# Mutating a minibinder against sigma-70

The starting design is a minibinder of 81 residues, an acidic tail followed by three helices, set against the RNA polymerase subunit sigma-70 from Pseudomonadota.

Target sequence: MSDTDPRAQIISLLPRLRRFAHGLTRDGQQADDLVQSACLKALERWHQYQADTNLASWMFRIVQTTWLDEYRARQRHKTDANSDALPEQTGEDGRQVVERRSELRAVRDALQRLPQDQREVLMLVTVDGLTYQEAAQALGIPAGTVMSRLARARIKLANALSGKGD

Starting binder: DDEDDDDDDDDDDDDDEAIAALLPGGPEIVVYLDRLVKLLFELRDAQESGDPEAIAKIAQELYSIFQELIRMMKEHAEAQQ

The two are predicted to dock like this:
């Protein structure tokens, strides 16, 4: 019943938005703050939503651009030499996961070290289930770029399963 | 498809078939690898919510998918001998 209400539609997406935001921020509280900011922006801009686009893609776009704006603002104040290290080792320290299988730990570690652009497409397509076109809309990139980034992510993860763990 | 909309990465949009040929285990593992990745994120979500029944169920599915992936990678490596 609530699927036609703008607020209800956004609320139905919250678990998906939070999962994606966590992939960007690598911190649960920052992810919650990011989702909250993105939802407020979406409500303010609801009349800009184009009916010919997928709502999830539009919301993911707002999340991603909000994060990127905040990240760039922090970099201007920080001037940190580690500017290339967008993906950070926050959250998991590796001791609390399925540690009996070194290959699974290697895959989890590889997920944590994926380049941000590869992590974004993996989160949208593999984890969330968007099509390549929907992910392209969410990220503002061509569908071919989605495909190539996803393939590179898969190679890194498969290598972690097979090549690292002799 | 668009070839180059990135800045400076080595992003020449290699053929998907050429990239897939680099997969350990071959292109057939993609479905299982995607499932493994998805289950890893679901496990994290279950651990954060403290749901021990969900954790146990997801862990069993992870072991099943992991065993299939390892079997497929071994069979692929033997076929390439």
């Amino acid at each position: 019943m609530s699927d036609t209400d703008p607020r209800a539609q956004i609320i139905s997406l919250l678990p998906r938005l939070r999962r994606f935001a966590h992939g960007l921020t690598r911190d649960g509280q920052q992810a919650d703050d990011l989702v909250q900011s993105a939802c407020l922006k979406a409500l303010e801009r609801w009349h800009q939503y184009q009916a010919d686009t997928n709502l999830a893609s539009w919301m993911f776009r707002i999340v991603q651009t909000t994060w990127l704006d905040e990240y760039r603002a922090r970099q201007r104040h920080k001037t940190d030499a580690n500017s290339d290290a967008l993906p950070e080792q926050t959250g998991e320290d590796g001791r609390q996961v399925v540690e009996r299988r070194s290959e699974l730990r290697a895959v989890r570690d590889a997920l944590q070290r994926l380049p941000q652009d590869q992590r974004e497409v993996l989160m949208l397509v593999t984890v969330d289930g968007l099509t390549y076109q929907e992910a392209a809309q969410a990220l503002g990139i061509p569908a071919g770029t989605v495909m190539s980034r996803l393939a590179r992510a898969r190679i890194k993860l498969a290598n972690a399963l097979s090549g690292k763990g002799d | 498809d668009d070839e180059d909309d990135d800045d400076d990465d080595d992003d020449d949009d290699d053929d998907d078939e050429a990239i897939a040929a680099l997969l350990p285990g071959g292109p057939e593992i993609v479905v299982y690898l995607d499932r493994l990745v998805k289950l890893l994120f679901e496990l994290r979500d279950a651990q954060e919510s403290g749901d021990p029944e969900a954790i146990a169920k997801i862990a069993q599915e992870l072991y099943s998918i992991f065993q299939e992936l390892i079997r497929m990678m071994k069979e692929h490596a033997e076929a390439q001998q």

The binder's second helix lays L33, L36, V37 and F41 on a largely hydrophobic surface that includes target V107, L111, L122, M123 and L157. Binder D34, D45 and E48 form salt bridges with target R154, R19 and R18, while the third helix covers target L104 and L161.

All structures and binding outcomes here are computed, not measured. Each mutant is made from, and compared with, the best design so far, called the reference. Mutations are always in the binder.

## 1. R44S

What happens when R44, which hydrogen-bonds to target H22, becomes a small serine?

Result: Computed binding is about the same, and the reference stays. S44 has no lasting contact, while binder L40 now meets target L111. The bond to H22 appears dispensable.

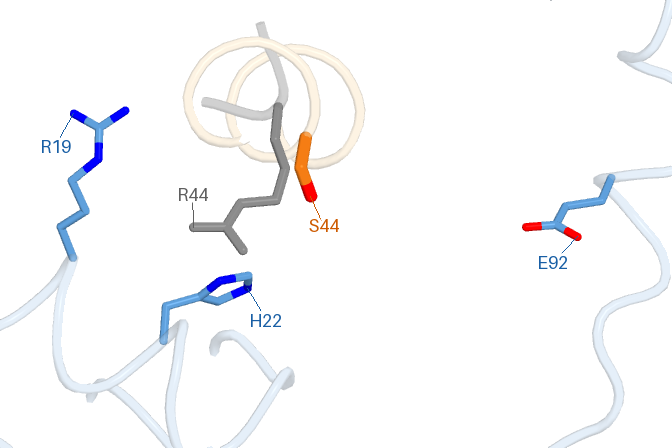
R44S near target R19, H22 and E92, with the old side chain gray, the new one orange and target residues blue. Only one of the repeated predictions is pictured each time, with dashes for its possible hydrogen bonds; the text counts only contacts that most of the models share.

## 2. D4F

Does it matter if D4, a tail residue with no stable contact, becomes aromatic?

Result: The predicted effect is neutral, and the mutation is dropped. F4 finds no partner either.

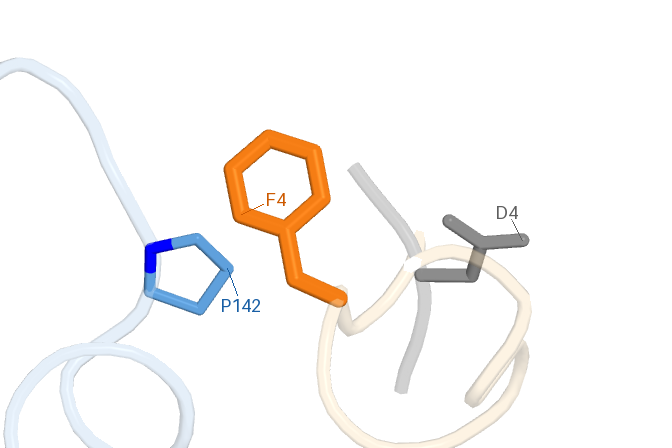
D4F near target P142, with the old binder overlaid on the new pose.

## 3. V37S and D45Q

V37 rests on target L122 and T126, and D45 pairs with target R19. What if both become neutral and polar?

Result: The modelled interaction gets far weaker, and the mutant is set aside with no reliable placement on the target. Losing a hydrophobic contact, a charge pair or both could be responsible.

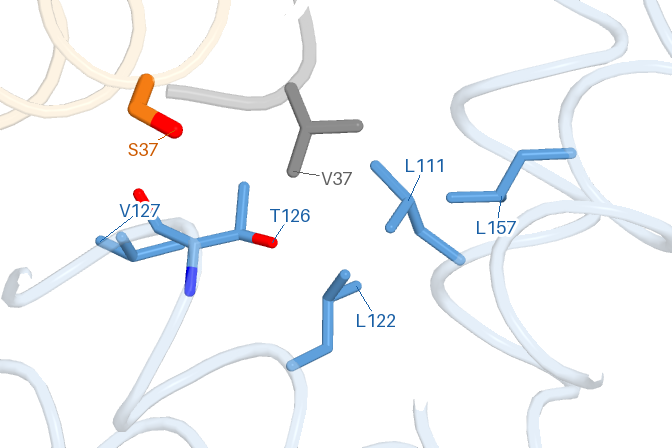
V37S near target L111, L122, T126, V127 and L157, with the mutant overlaid on the earlier pose.

## 4. L33E

How does glutamate fare in place of L33, which lies against target R154, L157 and A158?

Result: Computed binding goes down sharply, with no dependable pose, so L33 stays. Although R154 is nearby, burying a charge against L157 and A158 probably costs more than a salt bridge could repay.

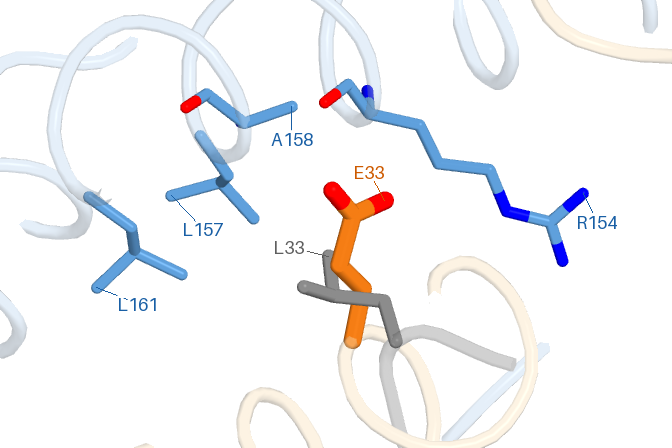
L33E among target R154, L157, A158 and L161.

## 5. F41I and D45E

F41 contacts target L111, M123 and V127, and D45 pairs with target R19. What do a smaller hydrophobe and a longer acid do?

Result: This mutant is predicted to bind more tightly and becomes the reference. I41 keeps M123 and V127 and trades L111 for R19, while E45 preserves the salt bridge. The binder shifts, losing P24's contacts with target A158 and N159 and R44's hydrogen bond. The pair may fit better around R19, but neither mutation can be credited alone.

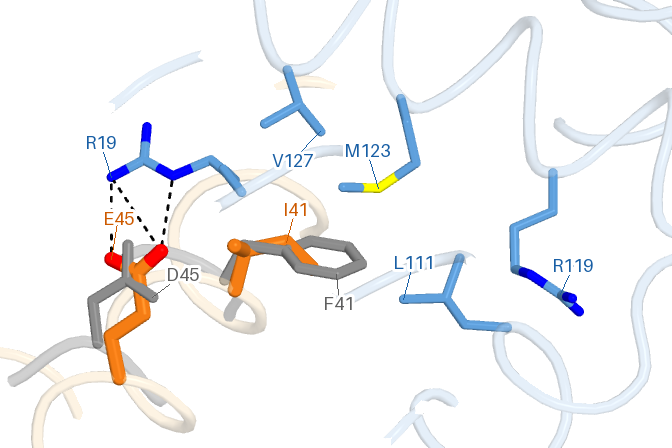
F41I and D45E with target R19, L111, R119, M123 and V127.

## 6. Y63E

In the reference, Y63 only grazes target R100. What does an acid do here?

Result: The predicted effect is positive, and Y63E is carried forward. E63 forms a salt bridge with target R101. As the binder shifts, its L33, L36 and V37 gain contacts with target A158, L104 and L111, respectively. A negative charge likely suits this arginine-rich loop better than a loosely placed ring.

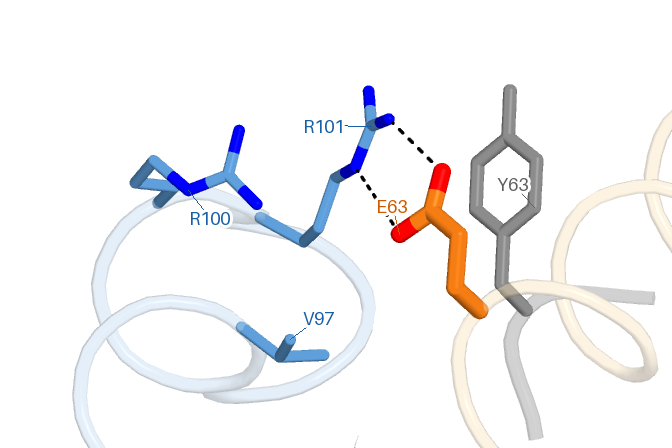
Y63E beside target V97, R100 and R101.

## 7. D4L, L43F and Q67R

D4 has no regular partner, L43 lies on target G94, and Q67 brushes target R101. How does changing all three play out?

Result: The modelled interaction gets weaker, so the reference holds. L4 stays free, while F43 and R67 only skim target E99 and R101. The binder moves, and its L33, L36 and A59 lose target A158, L104 and V97. Extra bulk at 43 or a positive charge near R101 may be the cause.

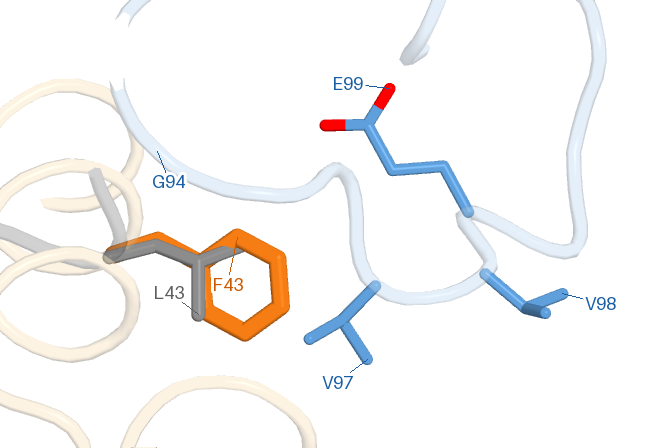
L43F near target G94, V97, V98 and E99.

## 8. D15S and L23M

D15 makes no persistent contact, and L23 leans on target R154 and I155. What follows from serine and methionine?

Result: Computed binding holds roughly level, and neither mutation is kept. The pose shifts, but S15 remains unengaged and M23 meets the same partners, suggesting that either hydrophobe serves at 23.

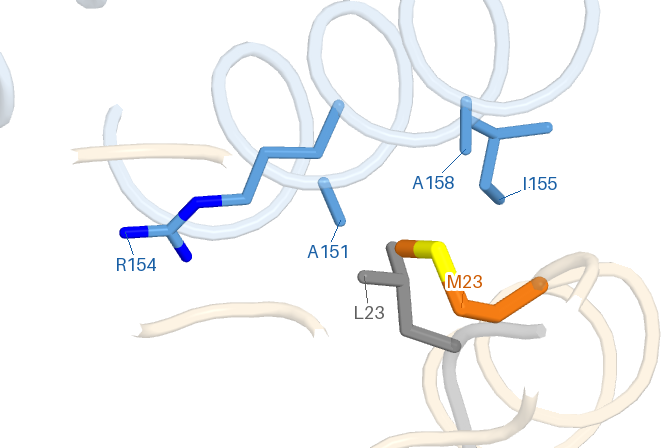
L23M with target A151, R154, I155 and A158.

## 9. L36M, E42K and E45Q

L36 contacts target L104, V107 and L161. E42 grazes target R19, and E45 pairs with it. What if the leucine becomes methionine and both acids are replaced?

Result: The mutant is predicted to bind much more weakly and is discarded. M36 retains only V107, K42 has no steady partner, and Q45 just brushes R18 and R19. In the shifted pose, binder V37, A59 and F66 lose target L111, V97 and R101. Removing negative charge beside R19 is a plausible cause, though L36M may contribute.

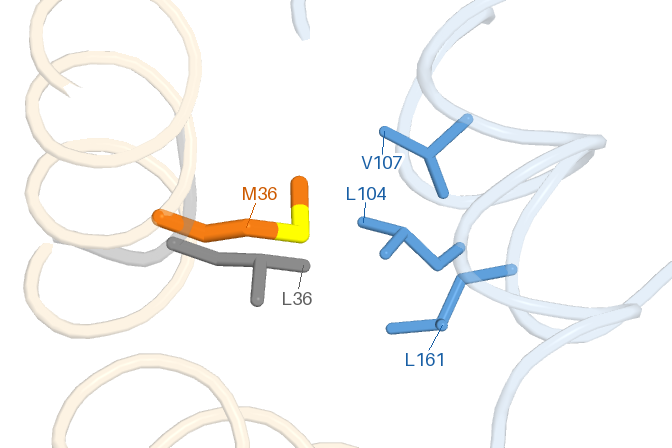
L36M with target L104, V107 and L161.

## 10. E3P and E45M

E3 has no fixed contact, while E45 bridges to target R19. What is the effect of proline and methionine?

Result: Computed binding goes down, and the reference is unchanged. P3 stays free, and M45 lies against target R18, R19 and H22. Binder R44 gains hydrogen bonds to the backbone of target H22, T25 and R26, but I41 loses R19 and V127. The new contacts apparently cannot make up for the lost salt bridge and packing.

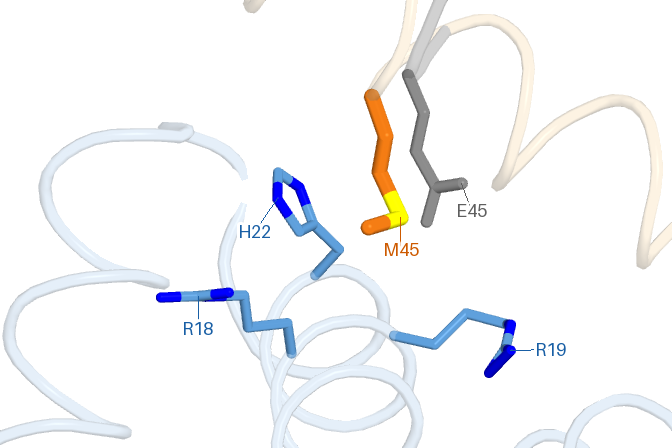
E45M with target R18, R19 and H22.

## 11. D11T

Does anything change when D11, without a consistent partner in the reference, becomes threonine?

Result: The modelled interaction is about as strong as before, and D11 is retained. T11 also stays free, though the binder shifts and its L33 loses target A158.

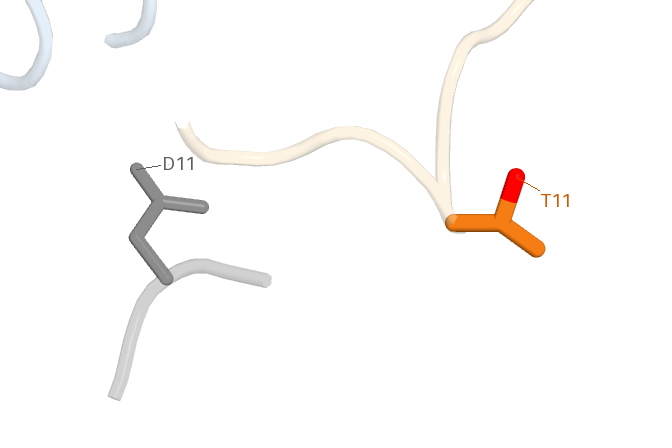
D11T, with the old binder overlaid on the new pose and no target residue close enough to draw.

## 12. D6E, D34P and K38Q

D6 has no stable contact. D34 hydrogen-bonds to target T126 and pairs with R154, and K38 rests on target T126 and V127. How does this triple mutant behave?

Result: The predicted effect is strongly negative, with no trustworthy pose, and nothing is kept. D34P is the likeliest cause, since proline removes the acid and tends to disrupt a helix, but it is not tested alone.

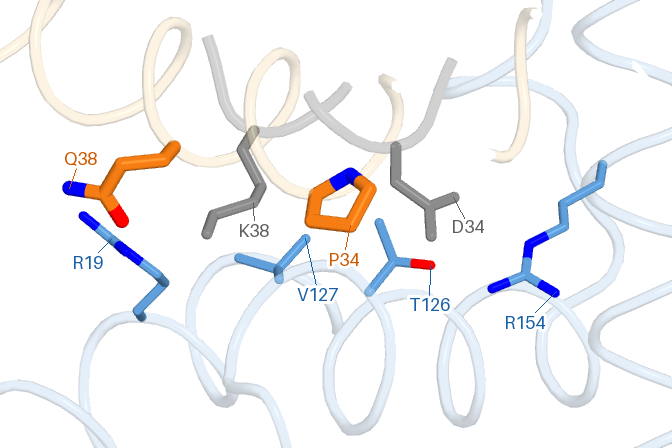
D34P and K38Q near target R19, T126, V127 and R154, with the mutant overlaid on the earlier pose.

## 13. D34H, E48L and Q67D

D34 holds target T126 and R154, E48 lightly touches target R18, H22 and P87, and Q67 skims target R101. What happens when all three change?

Result: Computed binding drops steeply and the mutant cannot be placed reliably, so the reference stands. Both mutants lacking D34 fare this way, which points to its salt bridge and hydrogen bond, although each carries other mutations.

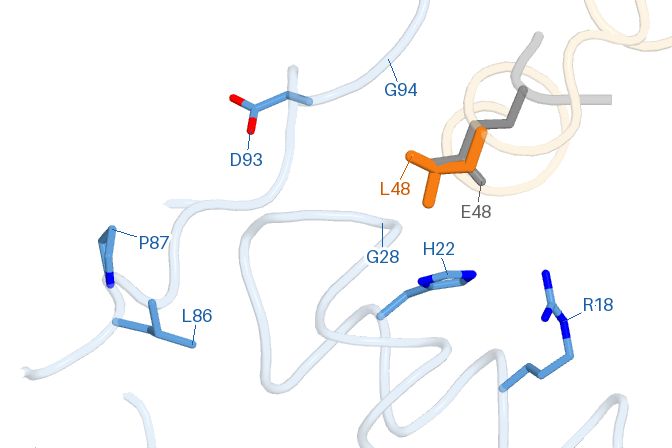
E48L near target R18, H22, G28, L86, P87, D93 and G94.

## 14. A59L, F66I and L69I

On the third helix, A59 meets target V97, F66 covers target R101, E103, L104 and L161, and L69 touches L161. What do branched aliphatic replacements do?

Result: The modelled interaction gets stronger, making this the new reference. L59 only brushes L104, I66 keeps all its predecessor's partners except R101, and I69 stays on L161. With a shift in pose, binder L62 gains target L104 and I70 gains E103, while L36 loses L104 and L161 and V37 loses L111. The third helix may seat better, but no single mutation is isolated.

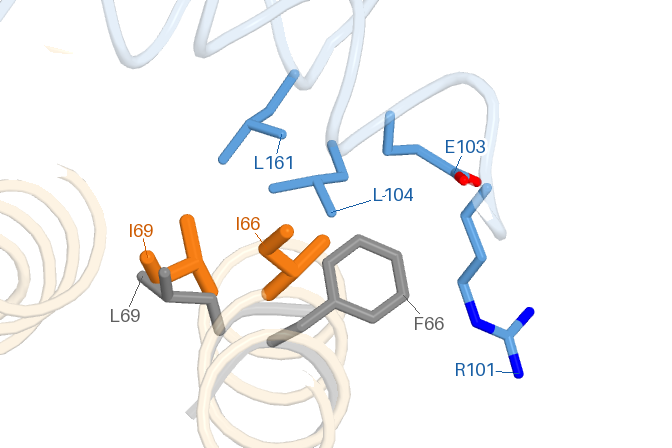
F66I and L69I with target R101, E103, L104 and L161.

## 15. L36M, Q47H and I69M

L36, Q47 and I69 contact target V107, R95 and L161, respectively. How do two methionines and a histidine compare?

Result: Predicted binding changes little, and the reference is kept. Both methionines hold their partners, while H47 lets go of R95. Binder L33, L40 and I66 lose target A158, V107 and E103. Methionine thus seems tolerable at 36, at least in this setting.

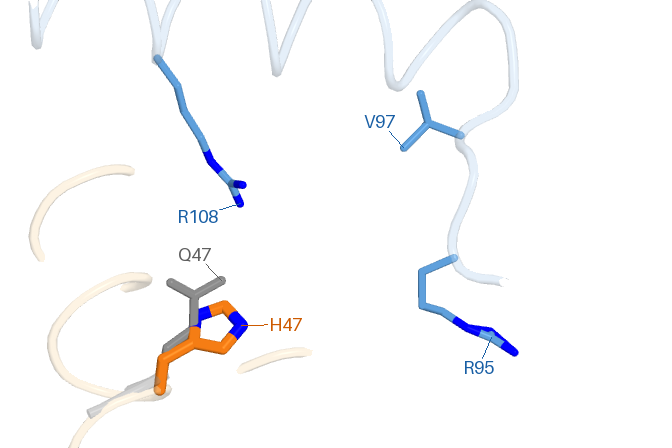
Q47H near target R95, V97 and R108.

## The final design and what the target wants

The best design is mutant 14, which carries F41I, D45E, A59L, Y63E, F66I and L69I. It is predicted to bind far more tightly than the start, with a confidently modelled interface.

Final binder: DDEDDDDDDDDDDDDDEAIAALLPGGPEIVVYLDRLVKLLIELREAQESGDPEAIAKILQELESIIQEIIRMMKEHAEAQQ

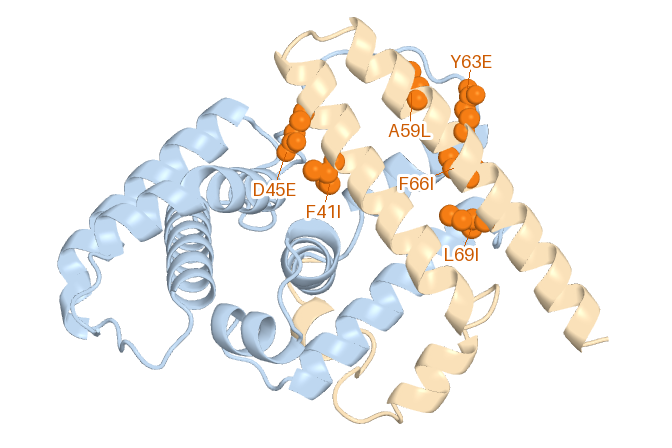
The whole final complex, with the target pale blue, the binder pale orange and side chains that differ from the start as orange spheres.

The predictions favor a hydrophobic binder face bordered by acids. On the second helix, nonpolar residues at 33, 36, 37, 40 and 41 cover target A158, V107, L122, L111, M123 and V127. On the third, L62, I66, I69 and M73 cover target L104 and L161. Isoleucine suits 41, 66 and 69, though each arrives with other mutations, and methionine is tolerated at 23, 36 and 69.

Acids are favored at binder 34, facing target R154 and T126, and at 45, facing R19; every mutant that removes either is predicted to bind more weakly. Glutamate at 63 is the only gain isolated to one mutation, although its bridge to R101 is not among the final contacts. Binder positions 4, 11, 15 and 44 appear forgiving, even though D11 pairs with target R149 in the final model.

The predictions argue against a charge at 33 and, less directly, against a polar residue at 37, proline within the second helix, and added positive charge near target R19 or R101.